Student: The target is a peptidase M15C domain-containing protein: MKLSEKQIIFSKNIASLIVYADMIGIDLTFGDAFRSESQILLNFFGYKVVKGGLFGVKLVKHRKLSKTLKSLHAKRLAVDFNFFVNGELTYDKEKLLELGEFWEGLHPDNKWGGFWKFLDTPHFQMNN
The starting minibinder is: QLSKKEKAALIAKKYYEYYKKLKAYIKRSKKKGTLSPAALKAFEKAMKKALRIYKLYKQYEKTGIIDDALEAEAERVFRRNQ

The predicted pose of the binder on its target:
Amino acid sequence: MKLSEKQIIFSKNIASLIVYADMIGIDLTFGDAFRSESQILLNFFGYKVVKGGLFGVKLVKHRKLSKTLKSLHAKRLAVDFNFFVNGELTYDKEKLLELGEFWEGLHPDNKWGGFWKFLDTPHFQMNN
Amino acid sequence: QLSKKEKAALIAKKYYEYYKKLKAYIKRSKKKGTLSPAALKAFEKAMKKALRIYKLYKQYEKTGIIDDALEAEAERVFRRNQ
């Protein structure tokens, strides 16, 4: 299956997820969808870019945000969300469990980060 | 603090509302042909689950009898919707 064909399926599955979330009282906002190679490197090595320095930007130490240099965000096969239940921001796995189960039911390659050993409840992906 | 029967009634009410929304969406989507077969199957599965949970918690509300697995799920669902 071509990458673009997977991306089309992923996009349609995200639309279904958003509709389902609304039905069960979970409001969504987007976090990261596409993530550039530069951002992947920054997240892995524990740095961020800020304004300043001789050239208007500088690299400063930051906590590591990723344990991998390979990201489905770079292939547009992953998206992060923020979640609001009764107007309150939450990343609690138990509050989001039905959403994650629905996501994994849409396609055999769909994975929700809430089922991972290293918990990542914002993260919804389609394995490549 | 809510009793087990009061929690069951709230869960039943919530899952009946989910069932109604899912049923209406599935009906409309079938008429318009707007969902892939896989997406339709996922929505139908979610709808059937919502109805099953509603019926089980209505029975619990009436009789006080529910299996241990569903009681555990009830507590998670109740906490989740607080």

Tutor: Every structure and mutation effect here is inferred from computer predictions, not measured.

Student: Rate the binder mutation Y25I as positive, negative or null for affinity.

Tutor: Strongly negative, most likely. Tyr25, on the binder's first helix, rests against the target's Val19 and Met23. With isoleucine, the model cannot place the binder reliably. A short, branched side chain probably covers this hydrophobic patch less well than a ring.

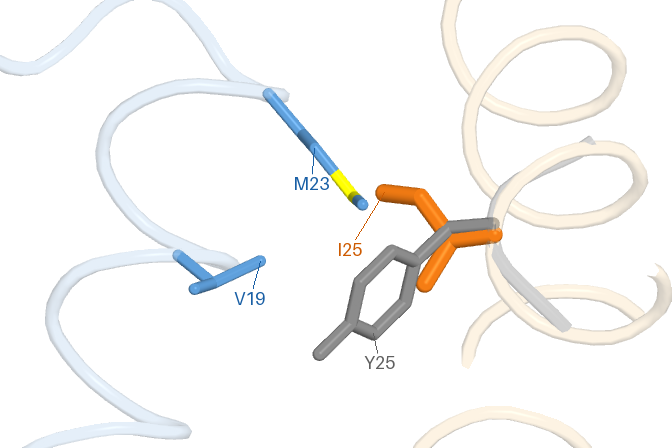
Y25I overlaid on the earlier pose by target Val19 and Met23, with the old side chain gray, the new orange and target residues blue. In every panel, a dashed line is a polar contact in that particular model; some don't hold up in repeat predictions, and the text doesn't count them.

Student: Can K49S be regarded as beneficial for engaging the target?

Tutor: Yes, it is predicted to help. Lys49, on the binder's second helix, forms a salt bridge with target Glu101, whereas serine makes no lasting contact. Binder Arg80 also leaves target Lys95. These losses don't explain the gain, but the bridge seems dispensable. This becomes the template.

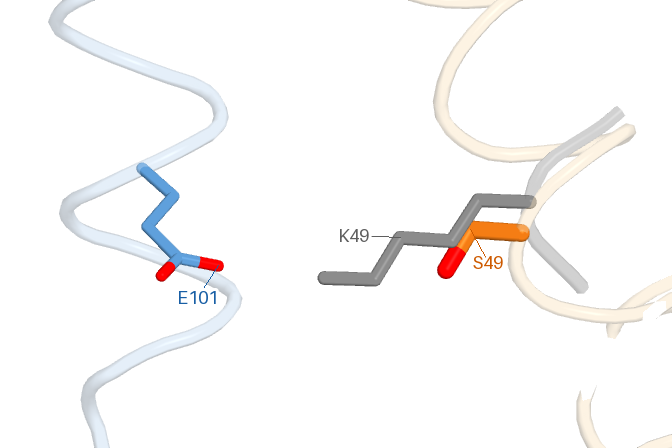
K49S with target Glu101.

Student: Does A46Y retain, exceed or fall short of the template's binding?

Tutor: It falls far short in the prediction. Ala46, on the second helix, nestles against target Tyr20, and the variant finds no convincing placement. There is probably no room for a ring.

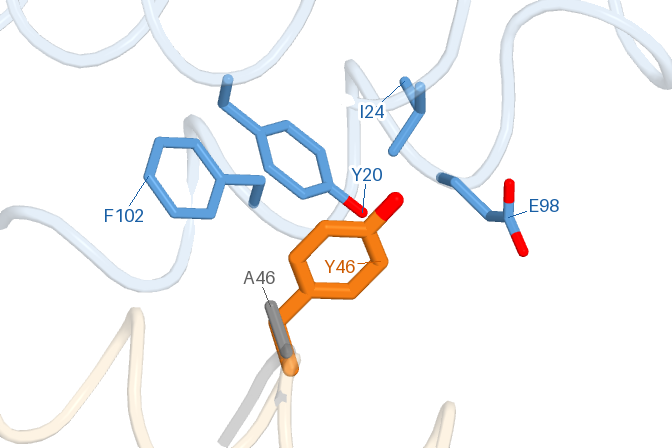
A46Y overlaid on the earlier pose, with target Tyr20, Ile24, Glu98 and Phe102.

Student: Suppose we swap in Y18H. Is that an upgrade?

Tutor: Yes, a predicted upgrade. On the first helix, Tyr18 leans on target Ile24 and hydrogen-bonds to its backbone. Histidine keeps the side-chain contact without that bond, so perhaps a smaller polar ring fits better. The template now carries Ser49 and His18.

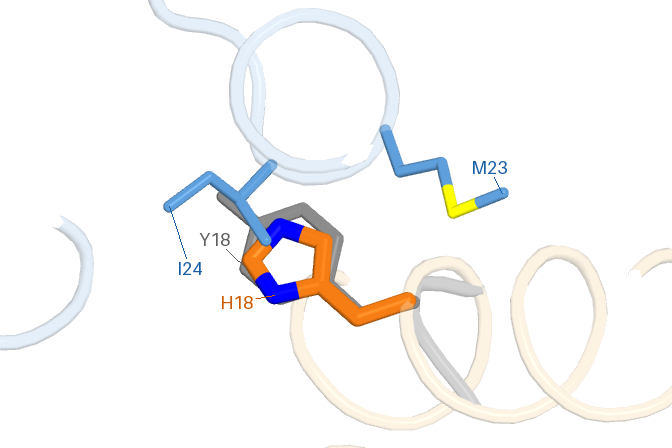
Y18H with target Met23 and Ile24.

Student: What is the expected binding outcome of H18F?

Tutor: Probably much diminished binding. His18 touches target Ile24, but with phenylalanine the docking becomes uncertain. Since the larger tyrosine is tolerated, size alone cannot be the reason. This position may need a polar group on its ring.

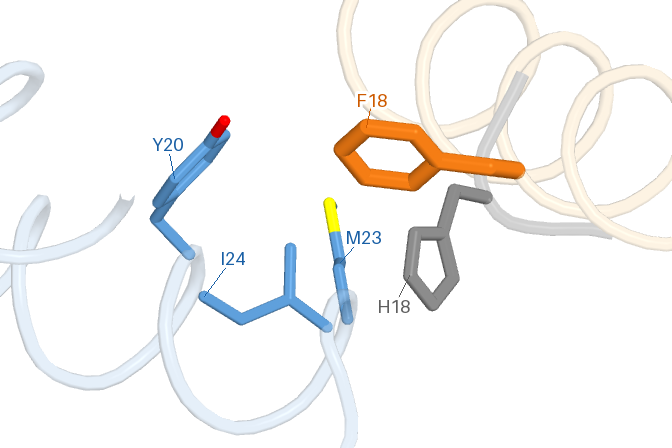
H18F with target Tyr20, Met23 and Ile24.

Student: How would you rate Y15F for affinity?

Tutor: Very negative, most likely. Tyr15, on the first helix, lies against target Glu98 and hydrogen-bonds to it. Phenylalanine only grazes that residue, and binder Arg80 stops pressing against it too. The missing hydroxyl is the likely cause, since a plain ring offers a carboxylate no comparable partner.

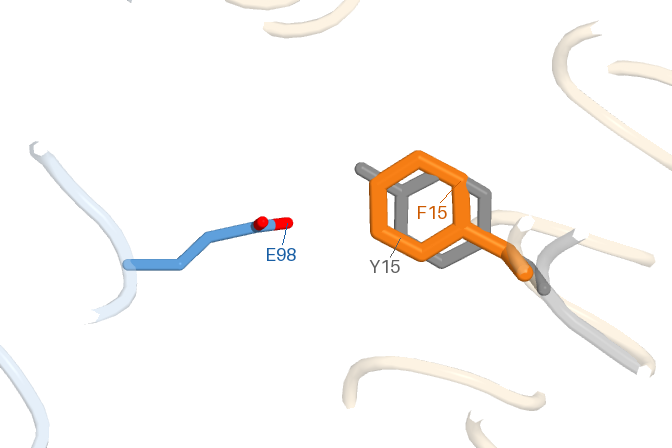
Y15F with target Glu98.

Student: Can K21V, A42I and R76N together be considered beneficial?

Tutor: No, they are predicted to be highly detrimental. In the template, first-helix Lys21 touches target Met23, second-helix Ala42 meets target Phe102 and Leu106, and third-helix Arg76 has no steady partner. The variant has no dependable binding position. Crowding at 42 is plausible, but this round cannot separate the mutations.

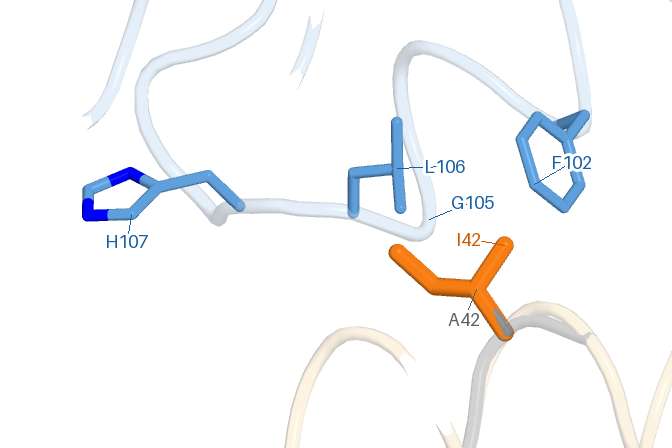
A42I overlaid on the earlier pose, with target Phe102, Gly105, Leu106 and His107.

Student: How does Y25Q compare with the template?

Tutor: Its modelled binding falls far short. Glutamine still reaches target Val19 and Met23, so the list of contacts doesn't explain the drop. With isoleucine also faring badly, I infer that this patch favors a broad aromatic face.

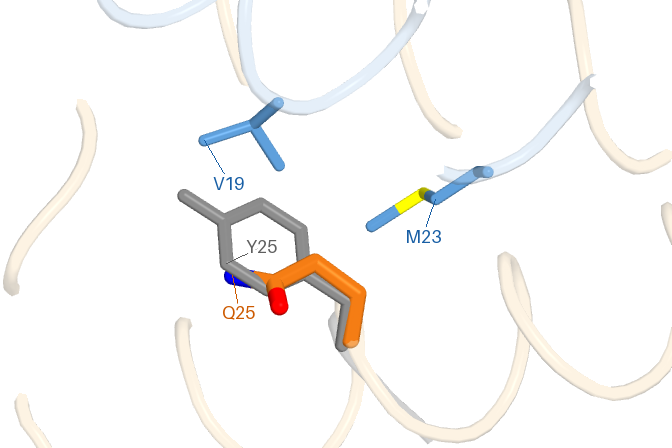
Y25Q with target Val19 and Met23.

Student: Would swapping in A38V be an upgrade?

Tutor: No, a predicted downgrade. Ala38, on the second helix, just brushes target Gly105 and Leu106, while valine sits firmly against Leu106. Elsewhere, binder Arg76 gains a salt bridge to target Glu94, and binder Arg80 shifts its packing from Glu98 to Lys95. The added bulk may nudge the binder out of its preferred position.

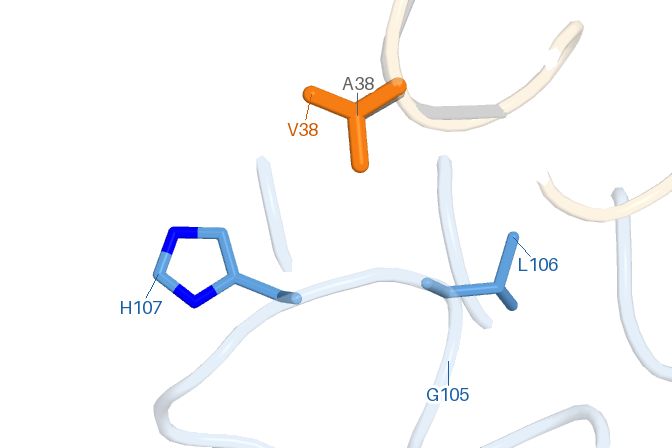
A38V with target Gly105, Leu106 and His107.

Student: What should we expect from K21A?

Tutor: Probably diminished binding. Both side chains touch target Met23, but lysine's long hydrocarbon stem presumably covers more of it than a methyl group can.

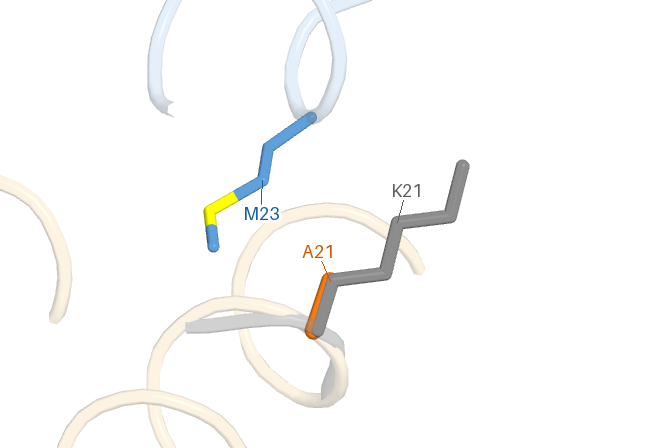
K21A with target Met23.

Student: Is A42L positive, negative or null for affinity?

Tutor: Sharply negative, most likely. Ala42 tucks against target Phe102 and Leu106, and with leucine no reliable complex emerges. Leucine suits such hydrophobic neighbors chemically, so lack of space is the likelier problem.

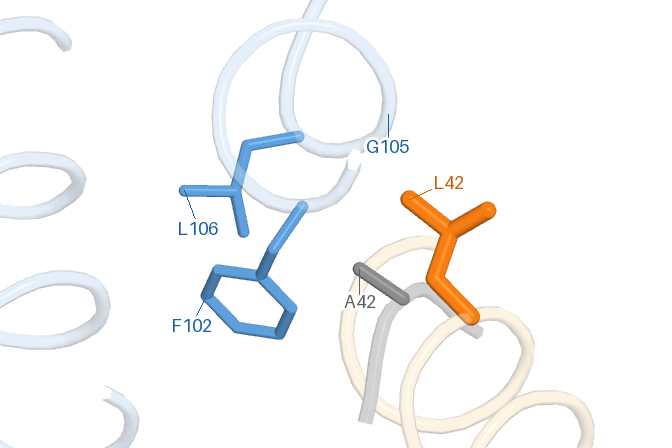
A42L overlaid on the earlier pose, with target Phe102, Gly105 and Leu106.

Student: Can L22F be regarded as beneficial?

Tutor: No, the predicted harm is large. Like Leu22 on the first helix, phenylalanine touches target Tyr20 and Met23, but distant contacts rearrange. Binder Tyr15 and Arg80 lose their packing against target Glu98, and binder Glu73 comes near its like charge. Binder Arg76 gains a salt bridge to Glu98 and a hydrogen bond to the Glu94 backbone, apparently without compensating. The ring may lever the binder aside.

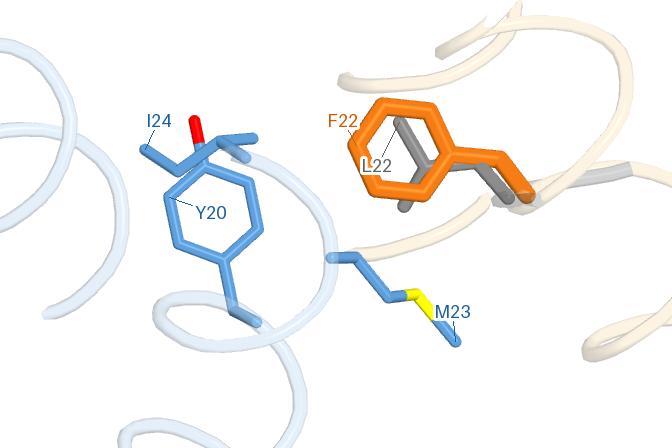
L22F with target Tyr20, Met23 and Ile24.

Student: Do L10I, L22I and L51Y together retain, exceed or fall short of the template's binding?

Tutor: They are predicted to roughly retain it, and the template stays. Binder positions 10 and 51 have no steady target contact before or after, and Ile22 keeps leucine's partners, Tyr20 and Met23. Binder Ala46 gains target Phe102, while binder Phe43 loses target Val19. An aliphatic residue of the same size seems acceptable at 22.

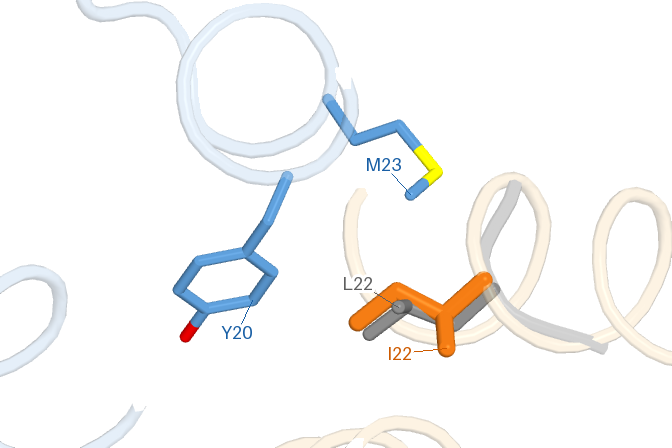
L22I with target Tyr20 and Met23.

Student: Suppose we try Y15N. Is that an upgrade?

Tutor: No, a steep downgrade in the model. Asparagine can donate hydrogen bonds, yet it loses hold of target Glu98, probably because it is too short. Taken with Y15F, this suggests that both tyrosine's reach and its hydroxyl matter.

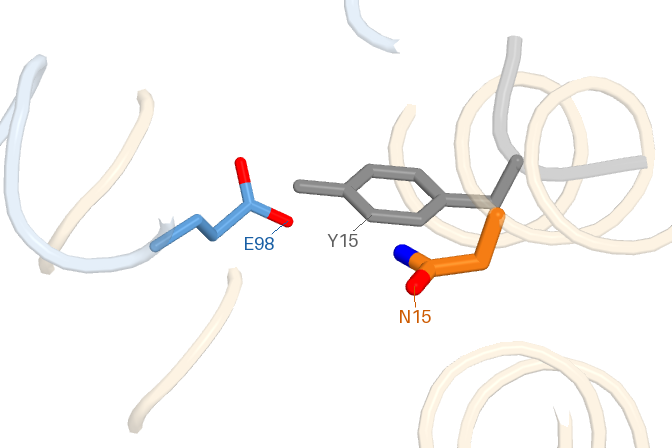
Y15N with target Glu98.

Student: What is expected from A42Y, F43M and A46W together?

Tutor: Probably far weaker binding. In the template, Phe43 on the second helix contacts target Ser16, Val19, Tyr20 and Phe102, flanked by the binder's Ala42 and Ala46. The variant cannot be docked with confidence. Large rings replacing those alanines fit the earlier signs of crowding, though no single mutation can be blamed here.

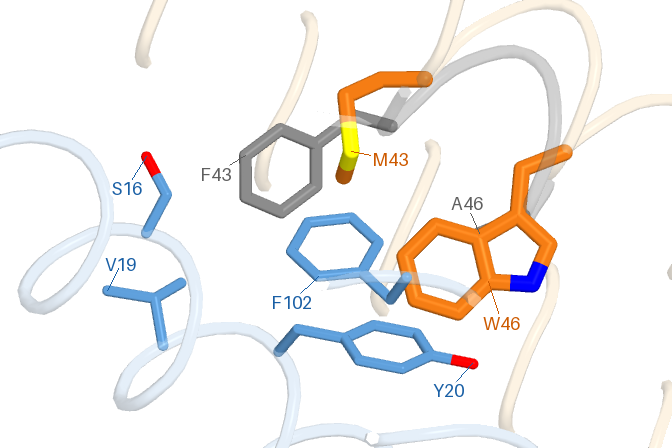
F43M and A46W overlaid on the earlier pose, with target Ser16, Val19, Tyr20 and Phe102.

Student: Rate F43M alone for affinity.

Tutor: Strongly negative, most likely. Methionine keeps target Ser16 and Phe102 and picks up Met23, but loses Val19 and Tyr20. A flexible chain seems a poor substitute for a rigid ring among these aromatic neighbors.

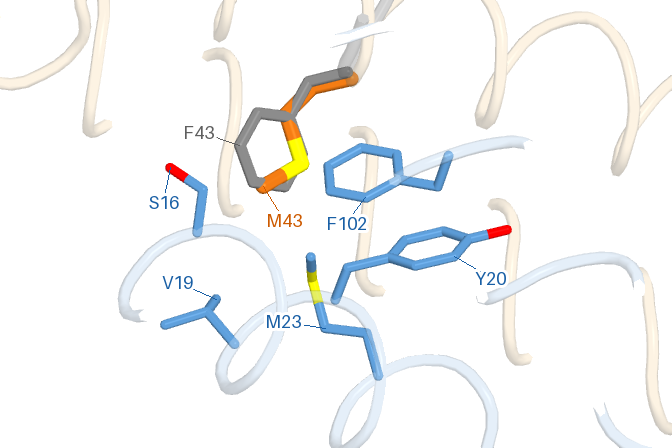
F43M with target Ser16, Val19, Tyr20, Met23 and Phe102.

Student: Can H18F, A42I and I53N together be called beneficial?

Tutor: No, they are expected to be very damaging. No trustworthy arrangement remains to preserve His18 against target Ile24, Ala42 against Phe102 and Leu106, or the faint touch of second-helix Ile53 on Glu98. H18F alone has this effect, so we learn little about the other two.

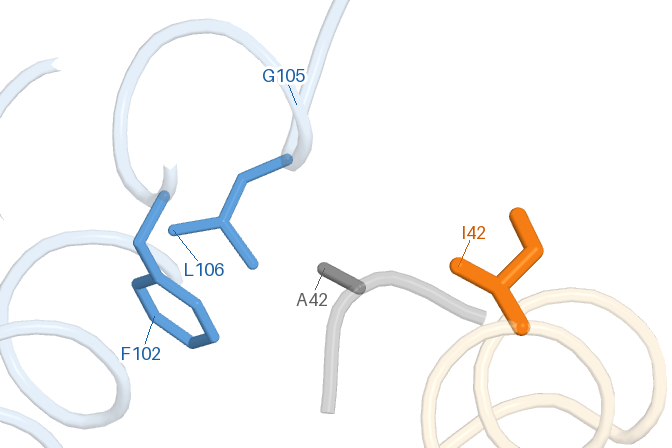
A42I overlaid on the earlier pose, with target Phe102, Gly105 and Leu106.

Student: How do L22I, A50K and N81F together compare with the template?

Tutor: They exceed its predicted binding and are carried forward. Ile22 keeps target Met23 but loses Tyr20. Ala50, on the second helix, and Asn81, on the third, have no steady partners in the template. Now Lys50 forms a salt bridge with target Glu98, and the backbones of binder Phe81 and Gln82 hydrogen-bond to Asn86 in a target loop. Binder Ala46 gains target Phe102, and binder Arg80 trades packing against Glu98 for a hydrogen bond to the Glu94 backbone. The new salt bridge is an appealing explanation, but no variant isolates it.

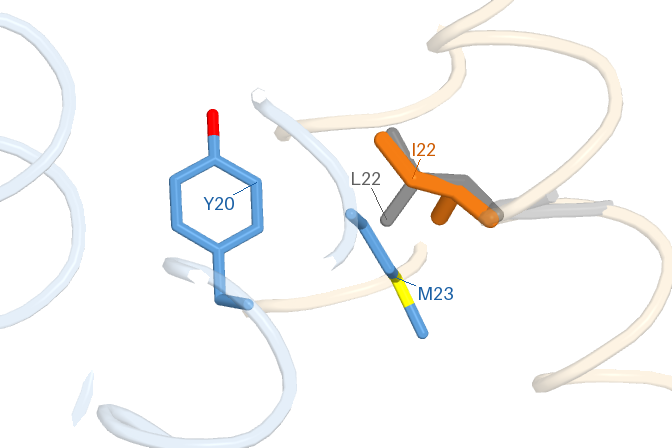
L22I with target Tyr20 and Met23.

Student: Which design is best overall?

Tutor: The one combining Y18H, L22I, K49S, A50K and N81F, which has a confidently modelled interface and far better predicted binding than the start: QLSKKEKAALIAKKYYEHYKKIKAYIKRSKKKGTLSPAALKAFEKAMKSKLRIYKLYKQYEKTGIIDDALEAEAERVFRRFQ

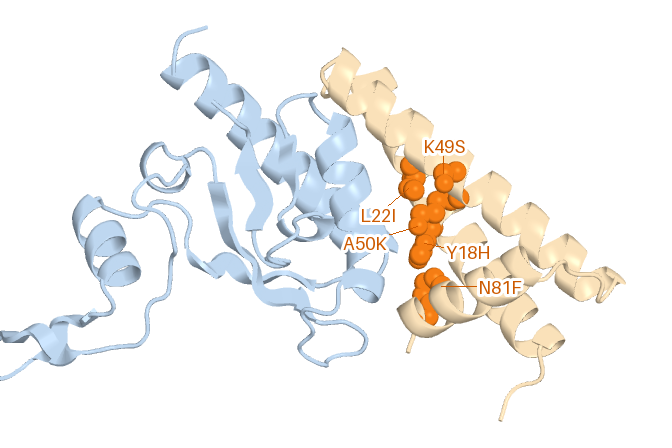
The final complex, with the target pale blue, the binder pale orange and side chains that differ from the start as orange spheres.

Student: So what does this target want from a binder?

Tutor: The predictions favor close cover of the helical surface formed by its Val19, Tyr20, Met23, Ile24, Phe102 and Leu106. On the binder, that means aromatic Tyr25 and Phe43, small alanines at 38, 42 and 46, a polar ring at 18, preferably histidine, a long side chain such as lysine at 21, and leucine or isoleucine at 22.

They also favor satisfying target Glu98 with the hydroxyl of binder Tyr15. In the best design, binder Lys50 and Arg80 add salt bridges there and the tail's backbone meets target Asn86, though their separate contributions are unknown. At binder position 49, serine is preferred to lysine.

Avoid enlarging those alanines, putting phenylalanine at 15, 18 or 22, or giving up the rings at 15, 25 and 43. In these predictions, an extra contact does not by itself make a better design.